# Nanobody mutations against a PTS EIIB domain

The target is a PTS EIIB type-2 domain-containing protein from Bacilli.

Target sequence: MANNKKNILFVCATGIATSTVVAEKTMDFLHENGLDADYVQTNVASLPEYDKNDADLIVATTEVPYETGIPVIRALPLITGIGADKVLDDIKKEIEK

Starting nanobody, numbered sequentially: QVQLQESGGGLVQAGGSLRLSCTTSGFTGDIYHISWFRQAPGEEREFVGRIVLSGGRTRYADSVKGRFTISRDNAKNTFYLQMNSLKTEDTAVYYCAAMLRGGSEPYWGQGTQVTVSS

Every structure and binding outcome here is computed rather than measured.

## R101A and G102L

Problem: Binder R101 salt-bridges target D36 and D38 and hydrogen-bonds to the A37 backbone, while binder G102 bonds to target Y39 and Q41. Does R101A with G102L leave binding unchanged?

Solution: No, predicted binding drops sharply. No reliable pose emerges. Lost salt bridges or crowding by leucine could be responsible.

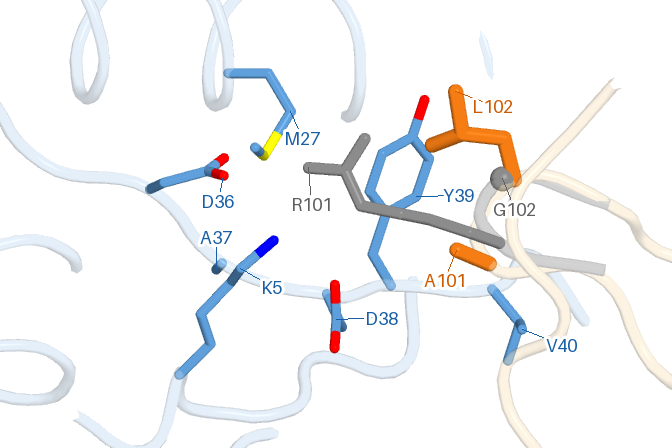
R101A and G102L overlaid on the earlier pose near target D36, D38 and Y39, with old side chains gray, new ones orange and target residues blue. Here and below, any dashes link polar atoms that lie close in one sampled model; the text goes by what most predictions agree on, which may be fewer bonds.

## R50K

Problem: Binder R50 salt-bridges target D54 and hydrogen-bonds to the E49 backbone. Evaluate R50K against the best design so far.

Solution: It probably underperforms badly, and its placement is uncertain. Lysine keeps the charge, but reaching both partners may require arginine's branched tip.

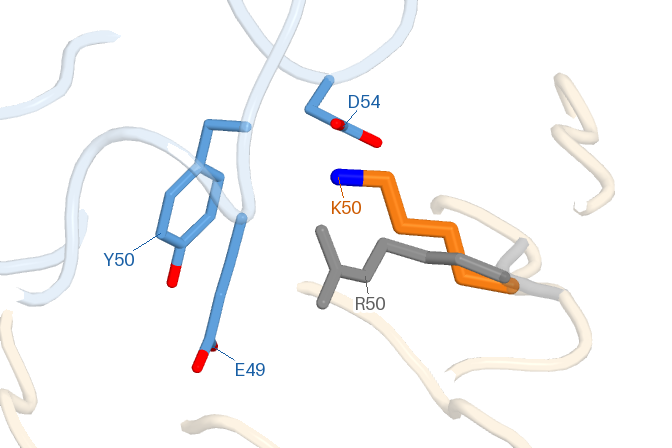
R50K overlaid on the earlier pose near target E49 and D54.

## G103S and S104A

Problem: Binder G103 pairs backbones with target Q41, and binder S104 rests against target I16 and Q41. Would G103S with S104A hurt the grip?

Solution: Yes, it is predicted to weaken binding greatly. Without a dependable pose, neither mutation can be singled out.

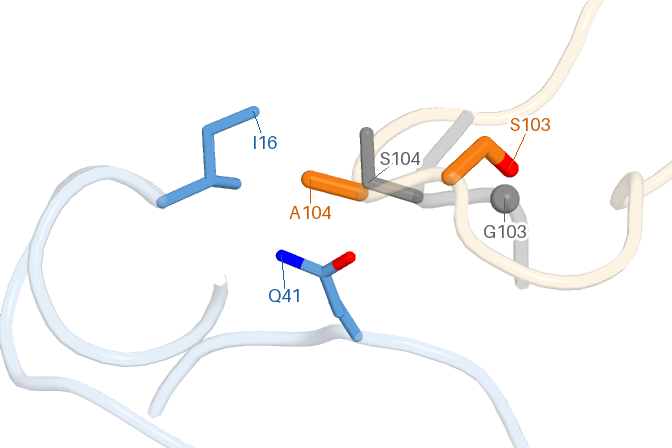
G103S and S104A near target I16 and Q41.

## R57Y

Problem: Binder R57 salt-bridges target D56, lies against N53 and hydrogen-bonds to the K52 backbone. How would R57Y change the interaction?

Solution: It is expected to weaken it severely. The pose is unresolved, perhaps because neutral tyrosine cannot form the salt bridge.

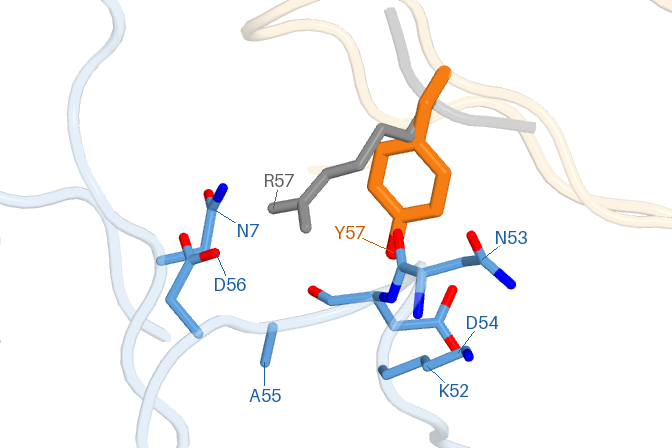
R57Y overlaid on the earlier pose near target K52, N53 and D56.

## R50Q and S104T

Problem: Binder R50 holds target E49 and D54, while binder S104 touches target I16 and Q41. Does R50Q with S104T leave binding unchanged?

Solution: No, computed binding falls steeply, with no trustworthy pose. Given R50K, losing arginine is a plausible cause, though threonine may contribute.

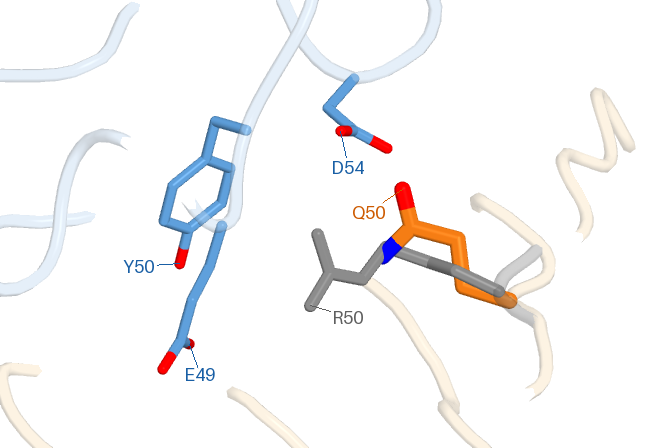
R50Q overlaid on the earlier pose near target E49 and D54.

## S54N

Problem: Binder S54 hydrogen-bonds to the backbone of target K5. Evaluate S54N against the best design so far.

Solution: It is predicted to do far better and is carried forward. Asparagine keeps that bond, packs against target K5 and N7, and hydrogen-bonds to N7 through both side chain and backbone. Its longer, amide-tipped side chain probably reaches this strand more easily.

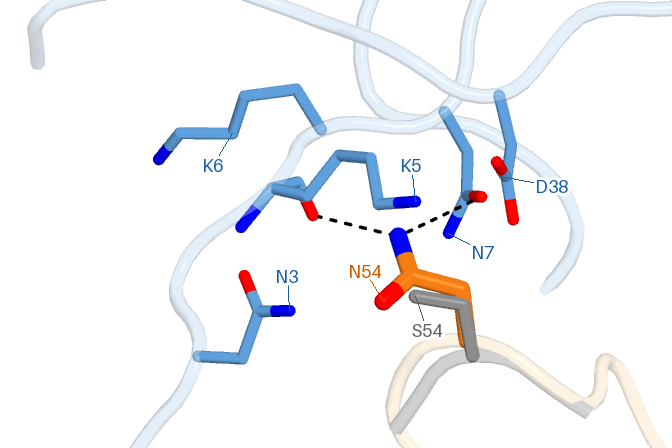
S54N near target K5 and N7.

## R59T

Problem: Binder R59 salt-bridges target D51 and D54 and hydrogen-bonds to the E49 backbone. Would R59T hurt the grip?

Solution: Yes, modelled binding is much weaker. Threonine touches and hydrogen-bonds to target D51, and binder T58 gains a bond to target N53, but binder R57 loses its bond to target K52. Neutral contacts apparently cannot replace two salt bridges on this acidic loop.

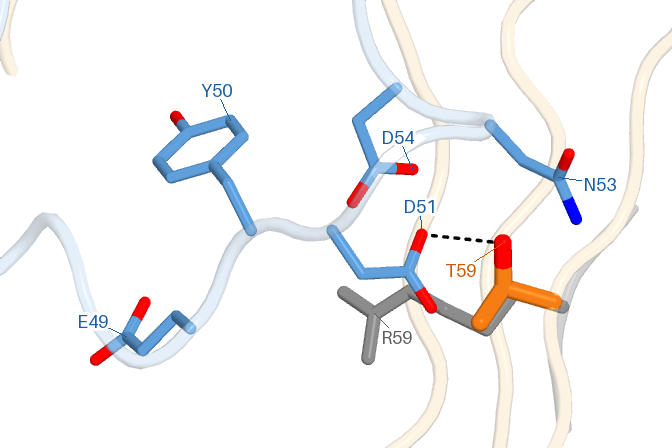
R59T near target E49, D51 and D54.

## T58N

Problem: Binder T58 only grazes target N53. How would T58N change the interaction?

Solution: It is predicted to weaken it greatly. Asparagine makes no lasting contact, and binder R57 loses its contacts with target K52 and N53. Threonine's branched side chain may help position the neighboring arginines.

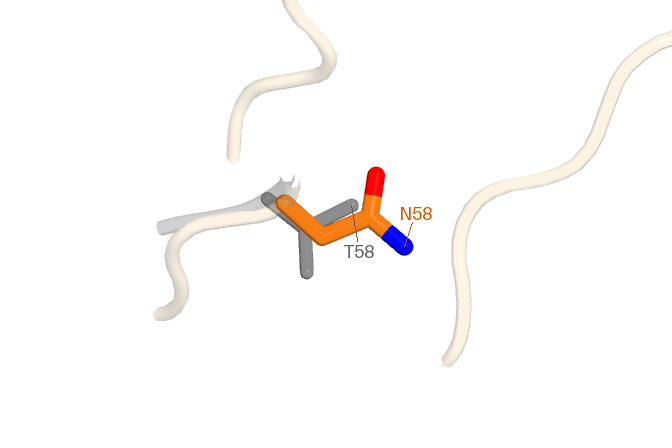
T58N, with no target residue close enough to draw.

## H33Y and L100G

Problem: Binder H33 brushes target Y50, and binder L100 lightly touches target Y39 and V40. Does H33Y with L100G leave binding unchanged?

Solution: No, predicted binding goes up, and both mutations are kept. Binder Y33 settles against target Y50, while the glycine only skims target V40. Aromatic packing or a freer loop could help, but their effects are not separated.

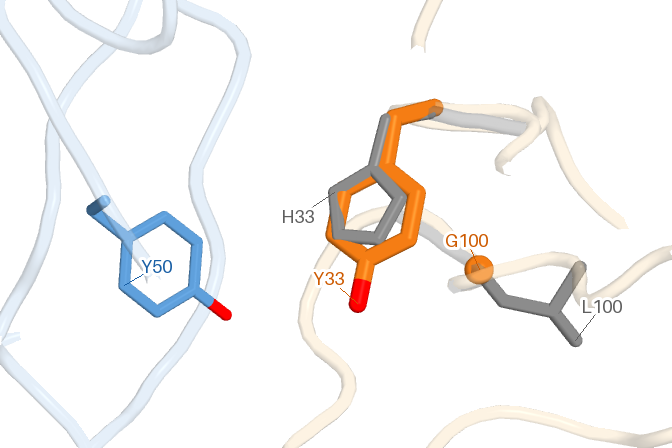
H33Y and L100G with target Y50.

## M99F

Problem: Binder M99 sits against target V40. Evaluate M99F against the best design so far.

Solution: It probably falls far short, and no convincing pose forms. A rigid ring may not fit where flexible methionine does.

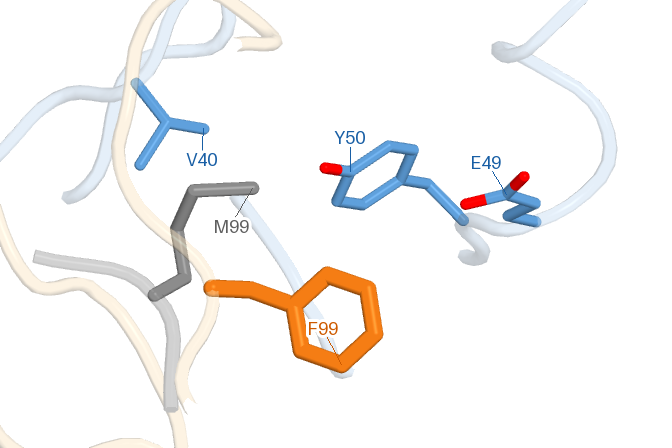
M99F overlaid on the earlier pose near target V40 and Y50.

## Y32F

Problem: Binder Y32 nestles among target N7, D38, Y39 and V40 and hydrogen-bonds to the D54 backbone. Would Y32F hurt the grip?

Solution: No, predicted binding holds about steady, and the mutation is not kept. The packing survives, although the hydroxyl's bond disappears and binder R57 loses touch with target K52 and N53. The ring seems to matter most.

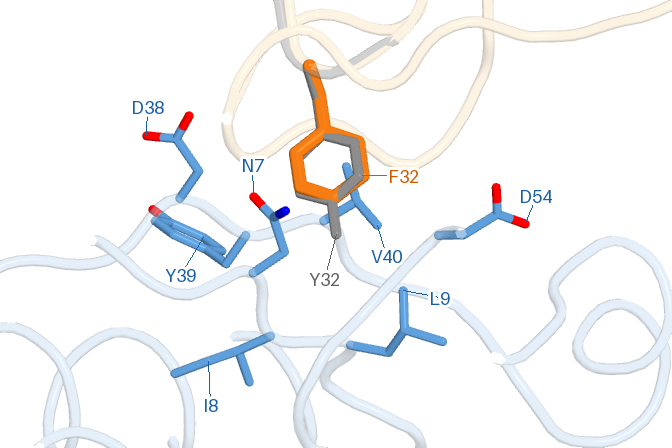
Y32F near target N7, V40 and D54.

## Y32F and G103S

Problem: Binder Y32 lies on the target's strands and bonds to its D54, while binder G103 pairs backbones with target Q41. How would Y32F with G103S change the interaction?

Solution: It is expected to weaken it. Ring packing and backbone pairing persist, so the contacts offer little explanation. Since Y32F alone is about neutral, serine is the likelier cause, perhaps by straining the loop.

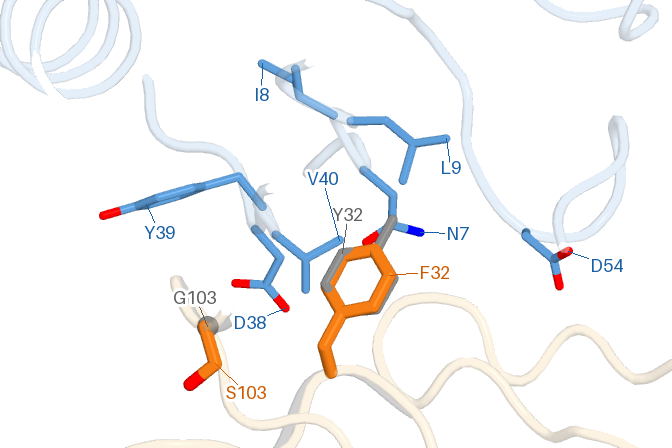
Y32F and G103S with target N7, Y39 and V40.

## R59Y

Problem: Binder R59 engages target E49, D51, N53 and D54. Does R59Y leave binding unchanged?

Solution: No, computed binding drops heavily, and the pose is uncertain. As with threonine, the missing positive charge probably matters.

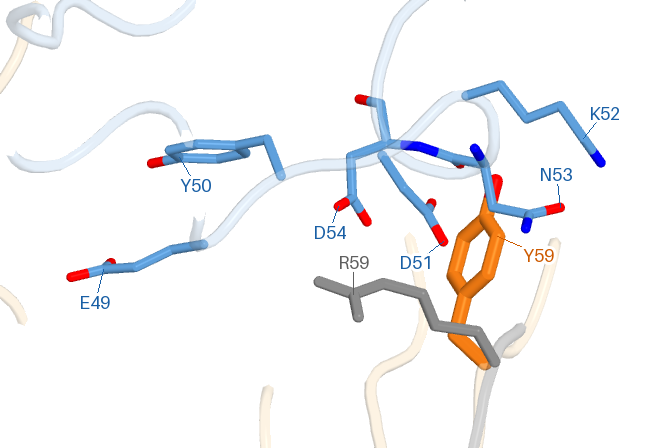
R59Y overlaid on the earlier pose near target D51 and D54.

## N54S and G103S

Problem: Binder N54 contacts target K5, N7 and D38, and binder G103 bonds to target Q41. Evaluate N54S with G103S against the best design so far.

Solution: It probably underperforms by a wide margin. The bonds involving backbone remain, but binder position 54 loses its packing and side-chain bond to target N7. That loss likely adds to any cost of G103S.

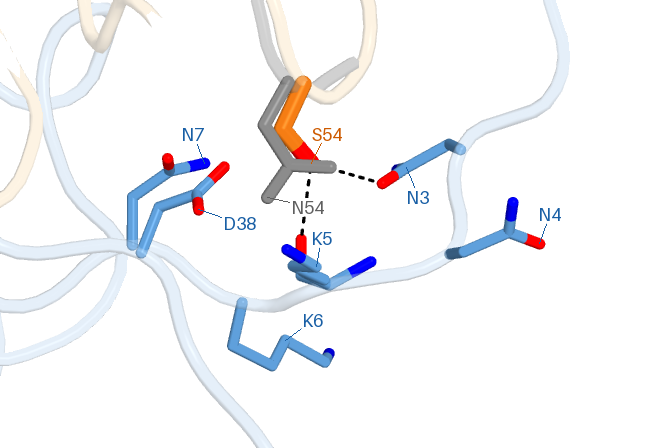
N54S near target K5, N7 and D38.

## R57N

Problem: Binder R57 contacts target K52 and N53 and salt-bridges D56. Would R57N hurt the grip?

Solution: Yes, predicted binding is far weaker, with no settled pose. Asparagine, like tyrosine, lacks the charge that target D56 appears to favor.

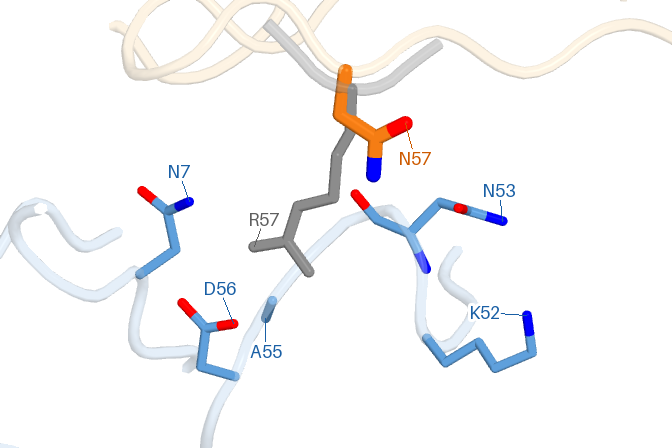
R57N overlaid on the earlier pose near target K52, N53 and D56.

## Y32F and N54S

Problem: Binder Y32 and N54 both touch target N7 and D38, and bond to the backbones of target D54 and K5, respectively. How would Y32F with N54S change the interaction?

Solution: It is expected to weaken it greatly. Phenylalanine retains only the packing, serine retains only the bond to target K5, and binder R57 loses its bond to target K52. The single mutations point to N54S as the main cause.

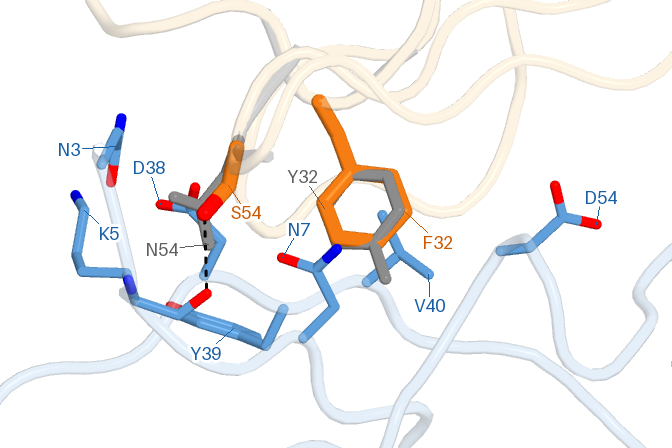
Y32F and N54S near target K5, N7 and D38.

## R101N

Problem: Binder R101 salt-bridges target D36 and D38 and bonds to the A37 backbone, close to the target's positive K5. Does R101N leave binding unchanged?

Solution: No, predicted binding goes up, and the mutation is kept. Asparagine packs against target D38 and hydrogen-bonds to it and to the Y39 backbone. Binder N54 also gains a bond to the backbone of target K6. A closer fit and less repulsion may outweigh the lost salt bridges.

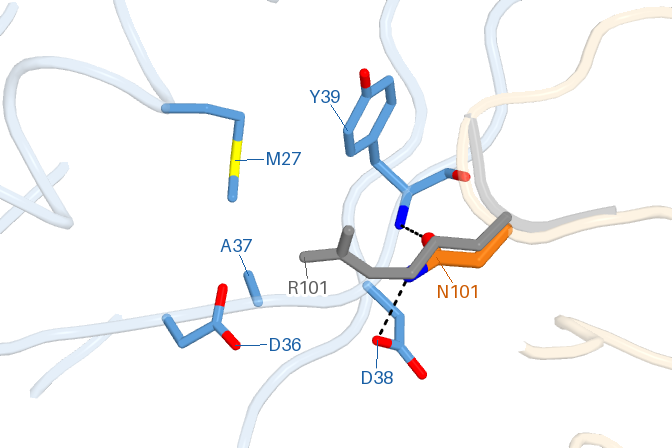
R101N near target D36, D38 and Y39.

## What this target wants

The best design overall carries H33Y, S54N, L100G and R101N and is predicted to bind far better than the start.

Final sequence: QVQLQESGGGLVQAGGSLRLSCTTSGFTGDIYYISWFRQAPGEEREFVGRIVLNGGRTRYADSVKGRFTISRDNAKNTFYLQMNSLKTEDTAVYYCAAMGNGGSEPYWGQGTQVTVSS

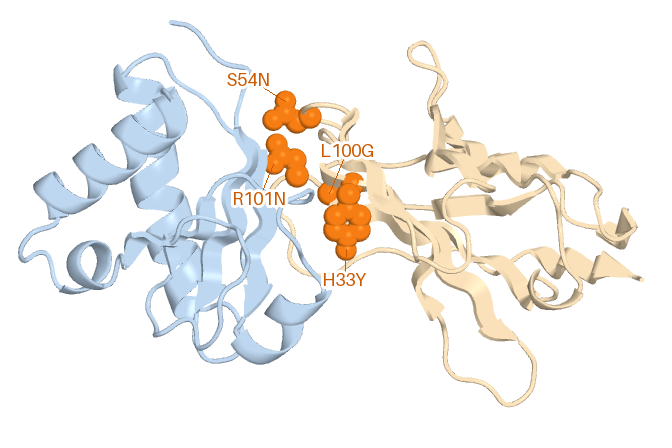
The final complex, with the target pale blue, the binder pale orange and side chains that differ from the start as orange spheres.

The predictions favor arginines at binder positions 50, 57 and 59, facing the target's acidic stretch from E49 to D56, with threonine retained at binder position 58. Along the target's strands, they favor asparagines at binder positions 54 and 101, which hydrogen-bond to target N7 and D38.

For packing, they favor an aromatic ring at binder position 32, methionine at 99, and tyrosine at 33 together with glycine at 100. Binder G102 and G103 pair with the target's backbone and, along with S104, seem best left alone, although they are only changed in double mutations.

The predictions argue against replacing any of the three arginines (even with lysine at 50), shortening binder position 54 to serine, or placing asparagine at 58 or phenylalanine at 99.